# Reading a nanobody's interface with a lactose repressor

We began with a nanobody lying sideways against its target, the lactose phosphotransferase system repressor from Bacillota, using its framework as well as its CDR2 and CDR3 loops. Every structure and binding effect you will meet here came from calculation, with no laboratory measurement.

Target: MIPYERQKKIIRILADKDLVKIDELQTQLPNISISTLRRDLKSLEANGKIEYLVGGAIKASMTTSELPMSQKTMLHDEQKKLIAVRAANEVTDYESIYIDSGSTSALLINCLLDRDITIYTTNTAVLNIAGDINATIIVLGGRYNSRISSLSGTLTENNLSGLYFDRAFLGVNGIDDERGVTTPDIAEATKKRLIKSNAKQTYLLCDSSKFHKISAVRAFDLNDVVLISDKNDTAISKLVPILLPDIKRRDS

Starting nanobody: QVQLVETGGGLVQAGGSLRLSCVASGGTSSIGSMGWFRQAPGKERDFVAGIFWRNGYIYYQDSVKGRFTISRDNAKNTVYLQMNSLKPEDTAVYYCKASIRPSSPYGYGYDVWGRGTLVTVSS

Structure prediction before any mutation:
């Protein structure tokens, strides 16, 4: 079981219960050593997915109090899949496109592997793709950030200066009607800004948990972009188009 | 500076049609996109339809898909909104918007808004 699948199973277990101790969590994951489990939990805490409590209890981080954690976790995973599918529908064969780092972006890449397109990306999750694919994937090198599986920095920026895209799909850490698109890292902000400048059409892959969040660095304003999200938002929709998934297609 | 002038609003019966026009003037070479937003009485402004200038891609609010058609005339720097099968809930002030792209990656874009044109759909 790869770390992603193992950590997702941990989140599902936590979503079914209010609090879980490490011993109980381990009984539901019997082929995982305690040291591996602690490492996974430390990674999940660092990513804001869980909270450690006094006494060694663990809970999933909540975004709202009226939904059970299992429903919120499943909704966010399912909504990311729906966003990725909706974004894939925007792509035309024989295009050159950029796809950003992030989990929704990784799902989008996986939706497009059989297409006759060129995908430029800084998302290192693509390095795990195996088997026959039709799309051409070009990974733009740079400084590797293992926390977010991303490449950025001066080498990436130099390569970007000569590349132009029919469409770009950018991840979002925070989006706000006054402050635009924000991210915690200046190298990621610079990368997003350069890509937007070189793209004919820019899309933001933005699940609703990012609405009205502000990070340290502004990448760009809500200007000349289309948002792809699981949910409408009145403050944002008065400024830019929001494309929503087709809920009828979530089972196909 | 880019300026936007809307025309074509008015009173129409439910089921009827109107065509709105928005003419852009001034430094129009920097336009990245143009579109229509509307504000119904007592509500916030909301997106209706848009067109991205460089690739011609068109977007609609779900509630107007199939009834409204956005189009452009690049030679006249004009965007049209053909509104068919109008409903009383389409009553609003319709605003044209142009998004102006920055001249460099380190600059900021900005939006320009028209003054609006009133559309009233009577039942």
């Amino acid at each position: 079981m790869i770390p992603y699948e193992r950590q997702k199973k941990i989140i599902r277990i936590l979503a079914d219960k209010d609090l879980v101790k490490i011993d109980e969590l381990q009984t539901q994951l019997p082929n995982i050593s305690i040291s591996t489990l602690r490492r996974d939990l430390k990674s999940l805490e660092a990513n804001g997915k869980i909270e450690y409590l006094v006494g060694g209890a663990i809970k999933a981080s909540m975004t709202t109090s009226e939904l059970p954690m299992s429903q919120k976790t499943m909704l966010h995973d399912e909504q990311k899949k729906l966003i990725a599918v909706r974004a894939a529908n925007e792509v035309t064969d024989y295009e050159s496109i950029y796809i950003d780092s992030g989990s929704t972006s990784a799902l989008l890449i996986n939706c497009l592997l059989d297409r006759d397109i060129t995908i430029y990306t800084t998302n290192t999750a693509v390095l795990n793709i195996a088997g026959d694919i039709n799309a051409t994937i070009i990974v733009l090198g740079g400084r590797y950030n293992s926390r977010i599986s991303s490449l950025s920095g001066t080498l990436t920026e130099n390569n970007l200066s000569g590349l132009y895209f029919d469409r770009a799909f950018l991840g979002v850490n925070g989006i706000d009607d006054e402050r635009g698109v924000t991210t915690p890292d200046i190298a990621e902000a610079t990368k997003k800004r350069l890509i937007k400048s070189n793209a004919k059409q820019t899309y933001l892959l933005c699940d609703s948990s990012k609405f009205h969040k502000i990070s340290a660095v502004r990448a760009f304003d809500l200007n000349d972009v289309v948002l792809i999200s699981d949910k409408n938002d009145t403050a944002i929709s008065k400024l830019v188009p929001i494309l929503l998934p087709d809920i009828k297609r979530r089972d196909s | 500076q880019v300026q936007l002038v809307e025309t074509g609003g008015g009173l129409v019966q439910a089921g009827g049609s109107l065509r709105l026009s928005c003419v852009a003037s001034g430094g129009t070479s920097s336009i990245g996109s143009m579109g229509w937003f509307r504000q119904a009485p007592g509500k916030e402004r909301d997106f209706v339809a848009g067109i991205f200038w460089r690739n011609g891609y068109i977007y609609y609010q779900d509630s107007v898909k199939g009834r409204f058609t956005i189009s452009r005339d690049n030679a006249k720097n004009t965007v049209y909104l053909q509104m068919n099968s109008l409903k009383p809930e389409d009553t609003a002030v319709y605003y044209c918007k142009a998004s102006i792209r920055p001249s460099s990656p380190y600059g900021y874009g900005y939006d320009v808004w028209g003054r609006g044109t009133l559309v009233t759909v009577s039942s």

Numbering runs sequentially along each chain, without an antibody scheme. The nanobody's framework residues Phe37 and Phe47 rested along the target's stretch from Ser237 to Pro241. CDR2 covered target strands around Gln201 and Val226, while CDR3 reached the target's Asn223, Asp224 and the helix carrying Leu194.

## 1. Trp53 to Phe

Our first mutation changed Trp53 to Phe in CDR2, where the tryptophan had no steady contact with the target. Predicted affinity was much higher, and this became the working design.

Phe53 made no steady contact either. Elsewhere, the nanobody's Arg45 gained a hydrogen bond to the backbone of target Lys238, Phe52 reached target Pro241, and Tyr57 switched its hydrogen bond from target Glu90 to Arg167. Perhaps the smaller ring let the loop settle differently.

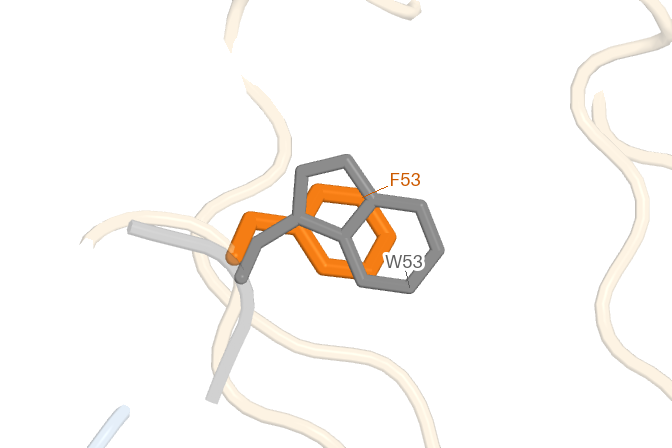
Trp53 to Phe, with the old side chain gray and the new one orange; target residues, blue in these close-ups, are too distant to appear here. Throughout, dashed lines are the polar contacts of just the one model drawn; only those that persist from model to model count as bonds in the text.

## 2. Ser33 to Asn

Next came Ser33 to Asn in CDR1, where the serine hydrogen-bonded to target Asp224. This design underperformed in silico and was dropped. Asparagine kept the bond, so the contacts leave the loss unexplained.

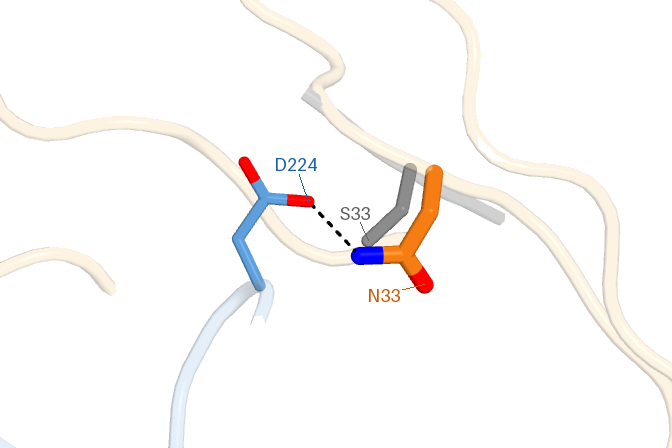
Ser33 to Asn beside target Asp224.

## 3. Pro105 to Gly

In CDR3, Pro105 lay against target Leu194. Changing Pro105 to Gly was predicted to destabilize the complex severely, and the proline stayed. No reliable binding arrangement emerged. Glycine is far more flexible, and this version of the loop may have needed proline's restraint.

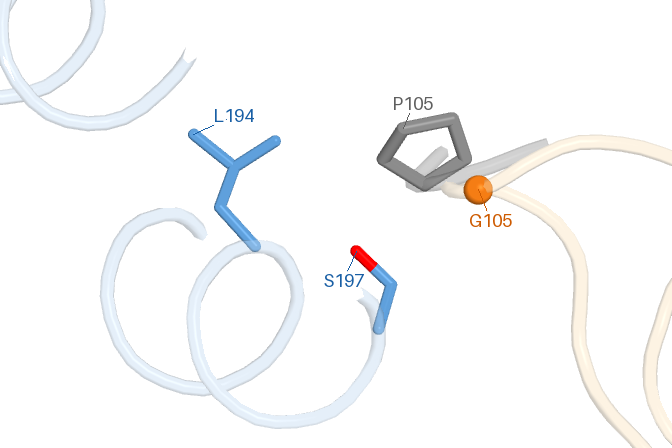
Pro105 to Gly near target Leu194 and Ser197.

## 4. Tyr108 to Arg

Further along CDR3 came Tyr108 to Arg, replacing a ring that leaned on target Arg193, Arg218 and Phe220. Predicted affinity was essentially unchanged, so tyrosine remained. The arginine formed a salt bridge with target Asp221 but also sat against the positively charged Arg218. Attraction and repulsion may have cancelled.

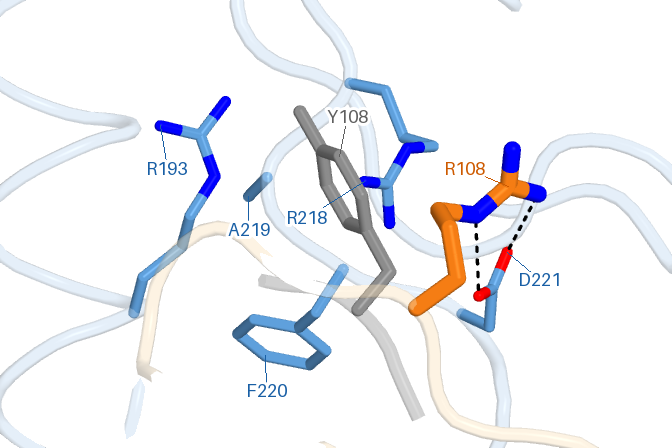
Tyr108 to Arg among target Arg193, Arg218, Phe220 and Asp221.

## 5. Arg101 to Tyr

Arg101 of CDR3 only grazed target Asp224 in the working design. The mutation Arg101 to Tyr was expected to reduce affinity sharply and was discarded.

Yet tyrosine both packed against Asp224 and hydrogen-bonded to it, while the nanobody's Tyr110 and Asp111 lost their bonds to target Asn223. Possibly a positive charge near this acidic patch mattered more than close contact.

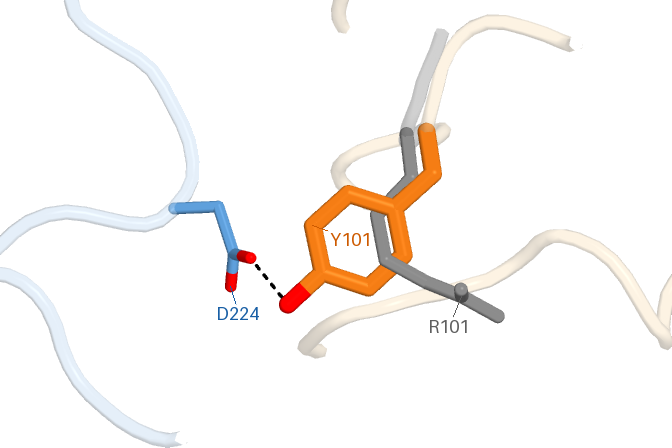
Arg101 to Tyr beside target Asp224.

## 6. Ser103 to Pro and Asp111 to Gly

Here two CDR3 mutations came together, Ser103 to Pro and Asp111 to Gly. The serine had no lasting target contact, and the aspartate hydrogen-bonded to target Asn223. The pair outperformed the working design in silico and took its place.

Pro103 stayed off the target, Gly111 merely brushed Asn223, and Tyr110 lost its backbone bond there. However, the nanobody's Lys97 gained hydrogen bonds to Asn223 and the backbone of target Leu222, and Ser99 settled against Asn223. Proline may have stiffened the loop, or removing the aspartate may have freed Lys97; we cannot separate the two.

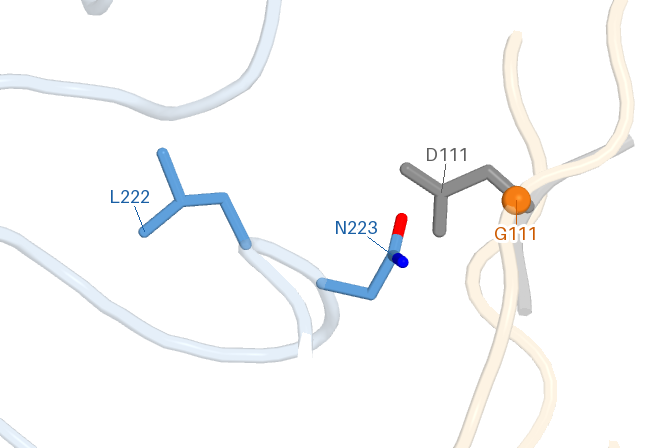
Asp111 to Gly near target Leu222 and Asn223.

## 7. Phe52 to Ser

Back in CDR2, Phe52 to Ser replaced a ring nestled among target Gln201, Asp224, Val225, Val226 and Pro241. Predicted affinity was far lower, and phenylalanine was retained. The complex could not be modelled with confidence, plausibly because a small polar side chain left this partly hydrophobic surface uncovered.

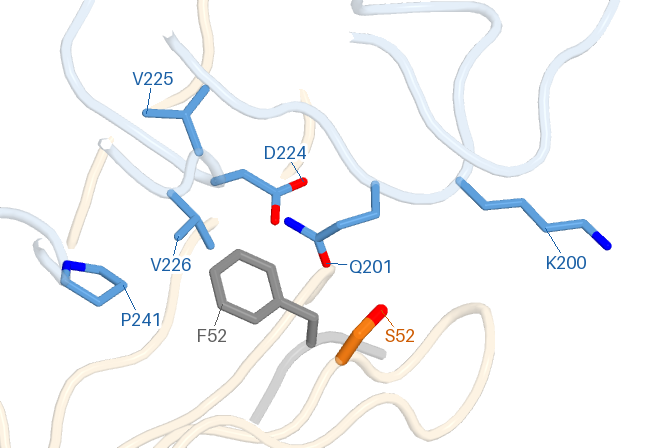
Phe52 to Ser among target Gln201, Asp224, Val225, Val226 and Pro241.

## 8. Pro105 to Leu and Gly109 to Glu

This design combined Pro105 to Leu with Gly109 to Glu in CDR3. The proline now lightly touched target Arg193, Leu194 and Ser197, and the glycine skimmed target Asp221. Together they were predicted to destabilize the complex greatly, and neither was kept.

There was no dependable structure to inspect. Glutamate could have repelled Asp221, or leucine could have crowded the helix.

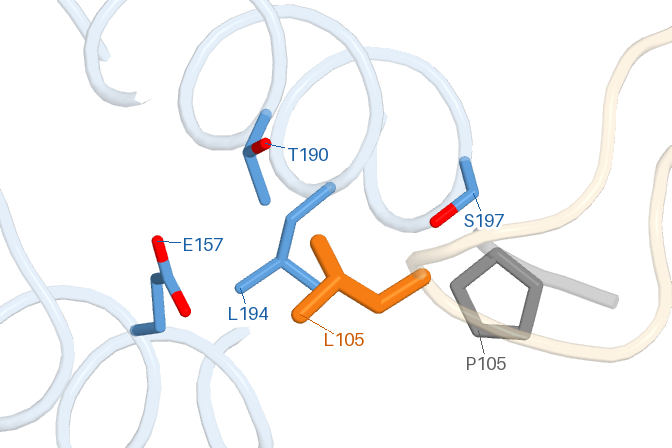
Pro105 to Leu near target Glu157, Thr190, Leu194 and Ser197.

## 9. Tyr110 to Leu

Tyr110 in CDR3 had only glancing contact with target Asn223. With Tyr110 to Leu, the design performed about equally in silico, and the working design stood. Leucine was just as peripheral, suggesting that the ring contributed little. The nanobody's Tyr108 gained a backbone bond to target Asp221, while Tyr106 let go of target Arg193 and Leu194.

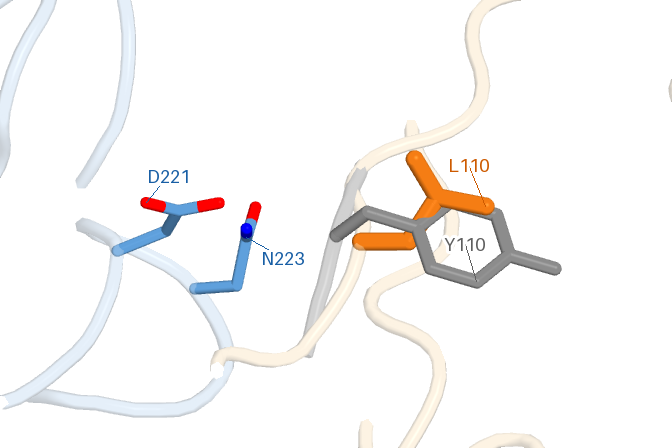
Tyr110 to Leu near target Asp221 and Asn223.

## 10. Phe52 to Leu

We returned to the CDR2 ring lying over target Val225, Val226 and Pro241, this time with Phe52 to Leu. The mutation was expected to reduce affinity drastically and was rejected. As with serine, no trustworthy arrangement appeared. Hydrophobicity alone was apparently insufficient; the site probably needed the breadth of a flat ring.

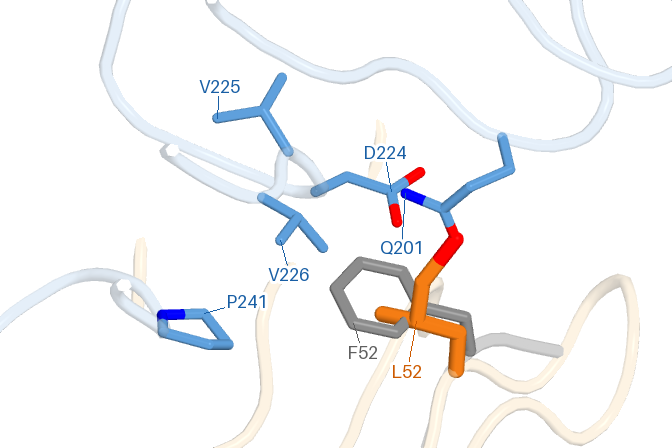
Phe52 to Leu among target Gln201, Asp224, Val225, Val226 and Pro241.

## 11. Ser99 to Thr and Gly107 to Leu

Ser99 to Thr arrived with Gly107 to Leu, both in CDR3. The serine lay against target Asn223 and Asp224, hydrogen-bonding to the latter's backbone, while the glycine brushed target Arg193. Predicted affinity was lower, so both were set aside.

Threonine kept the packing but lost the bond, and leucine found no steady partner. The nanobody's Lys97 also lost its bond to target Leu222. Added bulk at either position may have displaced the loop.

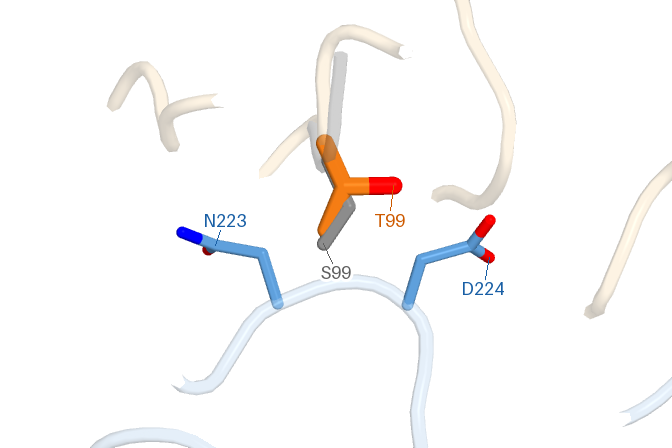
Ser99 to Thr beside target Asn223 and Asp224.

## 12. Tyr57 to Gln

In CDR2, Tyr57 rested on target Arg167 and hydrogen-bonded to it. Tyr57 to Gln was expected to enhance affinity, and it joined the working design.

Glutamine made only faint contact with target Glu90, Arg167 and Gln201, while the nanobody's Asn55 moved against target Lys200. A slimmer polar side chain may have suited this charged edge, though the contacts do not fully explain the gain.

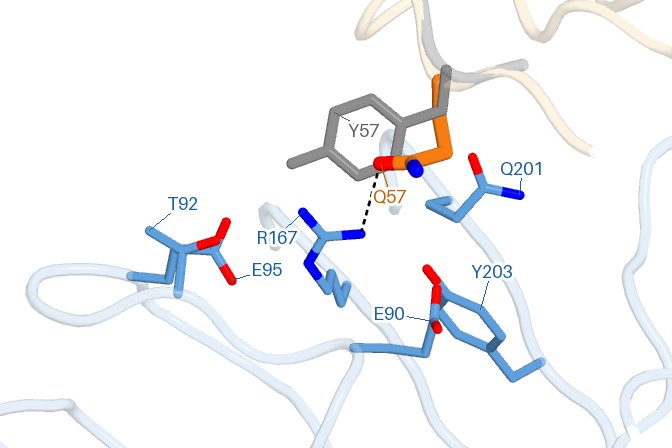
Tyr57 to Gln near target Glu90, Arg167, Gln201 and Tyr203.

## 13. Tyr108 to Val

The CDR3 ring at position 108 now lay on target Arg193, Arg218 and Ala219. Tyr108 to Val left predicted affinity about level and was not adopted. Valine packed against target Phe220 and Asp221 instead, suggesting that this surface offered alternative resting places.

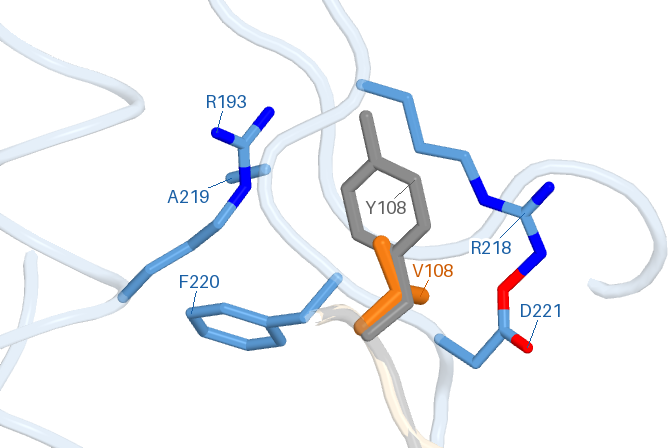
Tyr108 to Val among target Arg193, Arg218, Ala219, Phe220 and Asp221.

## 14. Ser99 to Lys and Gly109 to Leu

Another CDR3 pair was Ser99 to Lys with Gly109 to Leu. The serine still bonded to the backbone of target Asp224, and the glycine sat lightly by target Asp221. This design underperformed heavily in silico and was abandoned. It yielded no convincing complex. Both mutations added bulk, and either might have prevented the loop from lying close.

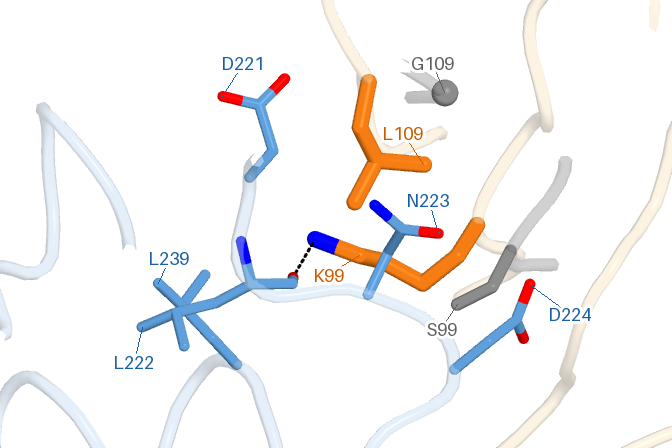
Ser99 to Lys and Gly109 to Leu near target Asp221, Asn223, Asp224 and Leu239.

## 15. Tyr108 to Phe

Tyr108 to Phe removed the hydroxyl from the ring resting on target Arg193, Arg218 and Ala219. It was predicted neither to stabilize nor to destabilize the complex appreciably, and tyrosine stayed. Phenylalanine contacted target Arg218 and Phe220, and the nanobody's Gly109 gained a backbone bond to target Asp221. The hydroxyl seemed dispensable.

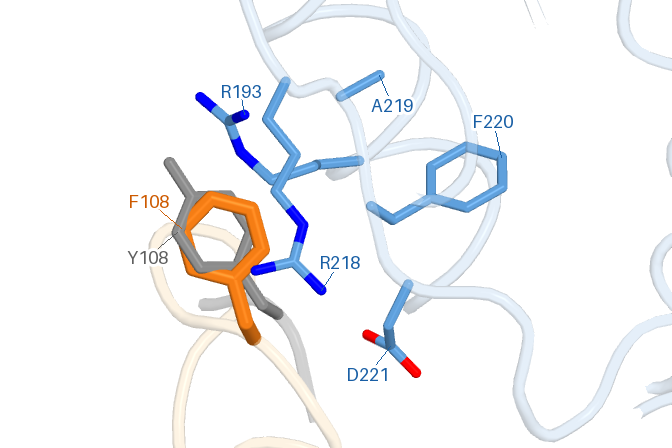
Tyr108 to Phe among target Arg193, Arg218, Ala219 and Phe220.

## 16. Pro105 to Gly

Pro105 to Gly came up again in the updated working design, where proline packed against target Leu194. This time predicted affinity hardly moved, and the proline was left in place.

Glycine only skimmed target Arg193, Leu194 and Ser197, yet the earlier collapse did not recur. Perhaps the intervening mutations, Pro103 among them, now supported the loop. A mutation's effect can depend on its background.

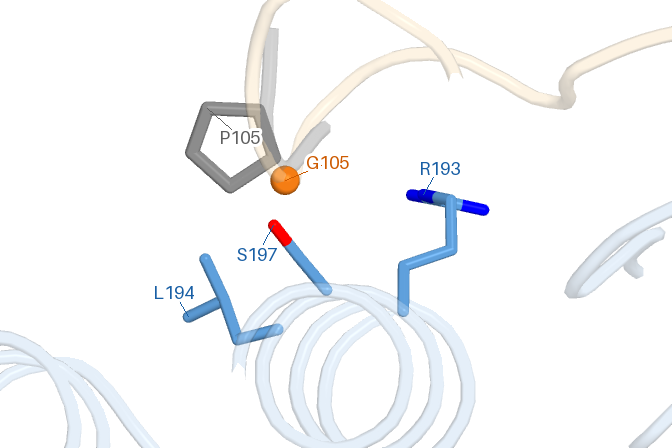
Pro105 to Gly near target Arg193, Leu194 and Ser197.

## 17. Tyr106 to Asp

Tyr106 in CDR3 packed against target Thr190 and hydrogen-bonded through its backbone to target Arg193. Tyr106 to Asp was expected to leave affinity much the same and was not carried forward. Aspartate scarcely reached Arg193, but the backbone of the nanobody's Pro105 picked up that bond, which may have compensated.

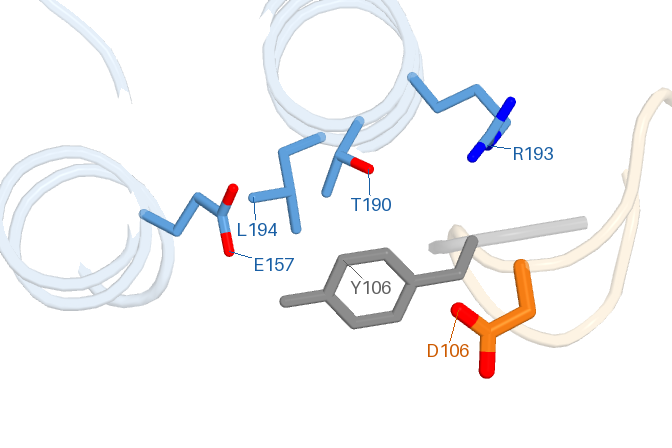
Tyr106 to Asp near target Glu157, Thr190, Arg193 and Leu194.

## What this target asked of a binder

The best design was the twelfth, carrying Trp53 to Phe, Tyr57 to Gln, Ser103 to Pro and Asp111 to Gly. It far outperformed the starting nanobody in silico, with a confidently modelled interface.

Final nanobody: QVQLVETGGGLVQAGGSLRLSCVASGGTSSIGSMGWFRQAPGKERDFVAGIFFRNGQIYYQDSVKGRFTISRDNAKNTVYLQMNSLKPEDTAVYYCKASIRPPSPYGYGYGVWGRGTLVTVSS

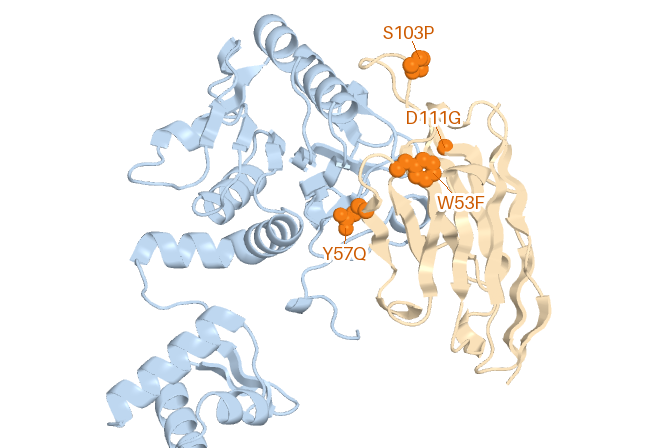
The final complex, with the target pale blue, the nanobody pale orange and side chains differing from the start as orange spheres.

The predictions favored an aromatic anchor, Phe52, over the target's Val225, Val226 and Pro241. Around target Asn223 and Asp224, they favored small hydrogen-bonding serines at nanobody positions 33 and 99, with positively charged Lys97 and Arg101. The nanobody's Phe37, Phe47 and Tyr59 supplied further aromatic packing, although they were never varied.

At the margins, the predictions preferred the smaller Phe53 and Gln57, and Pro103 together with Gly111. Nanobody positions 106, 108 and 110 tolerated the substitutions tried, while Pro105 remained the safer choice across backgrounds. The changes they argued against were shrinking Phe52, lengthening Ser33, exchanging Arg101 for tyrosine and, on the less certain evidence of paired mutations, adding bulk at positions 99, 107 or 109.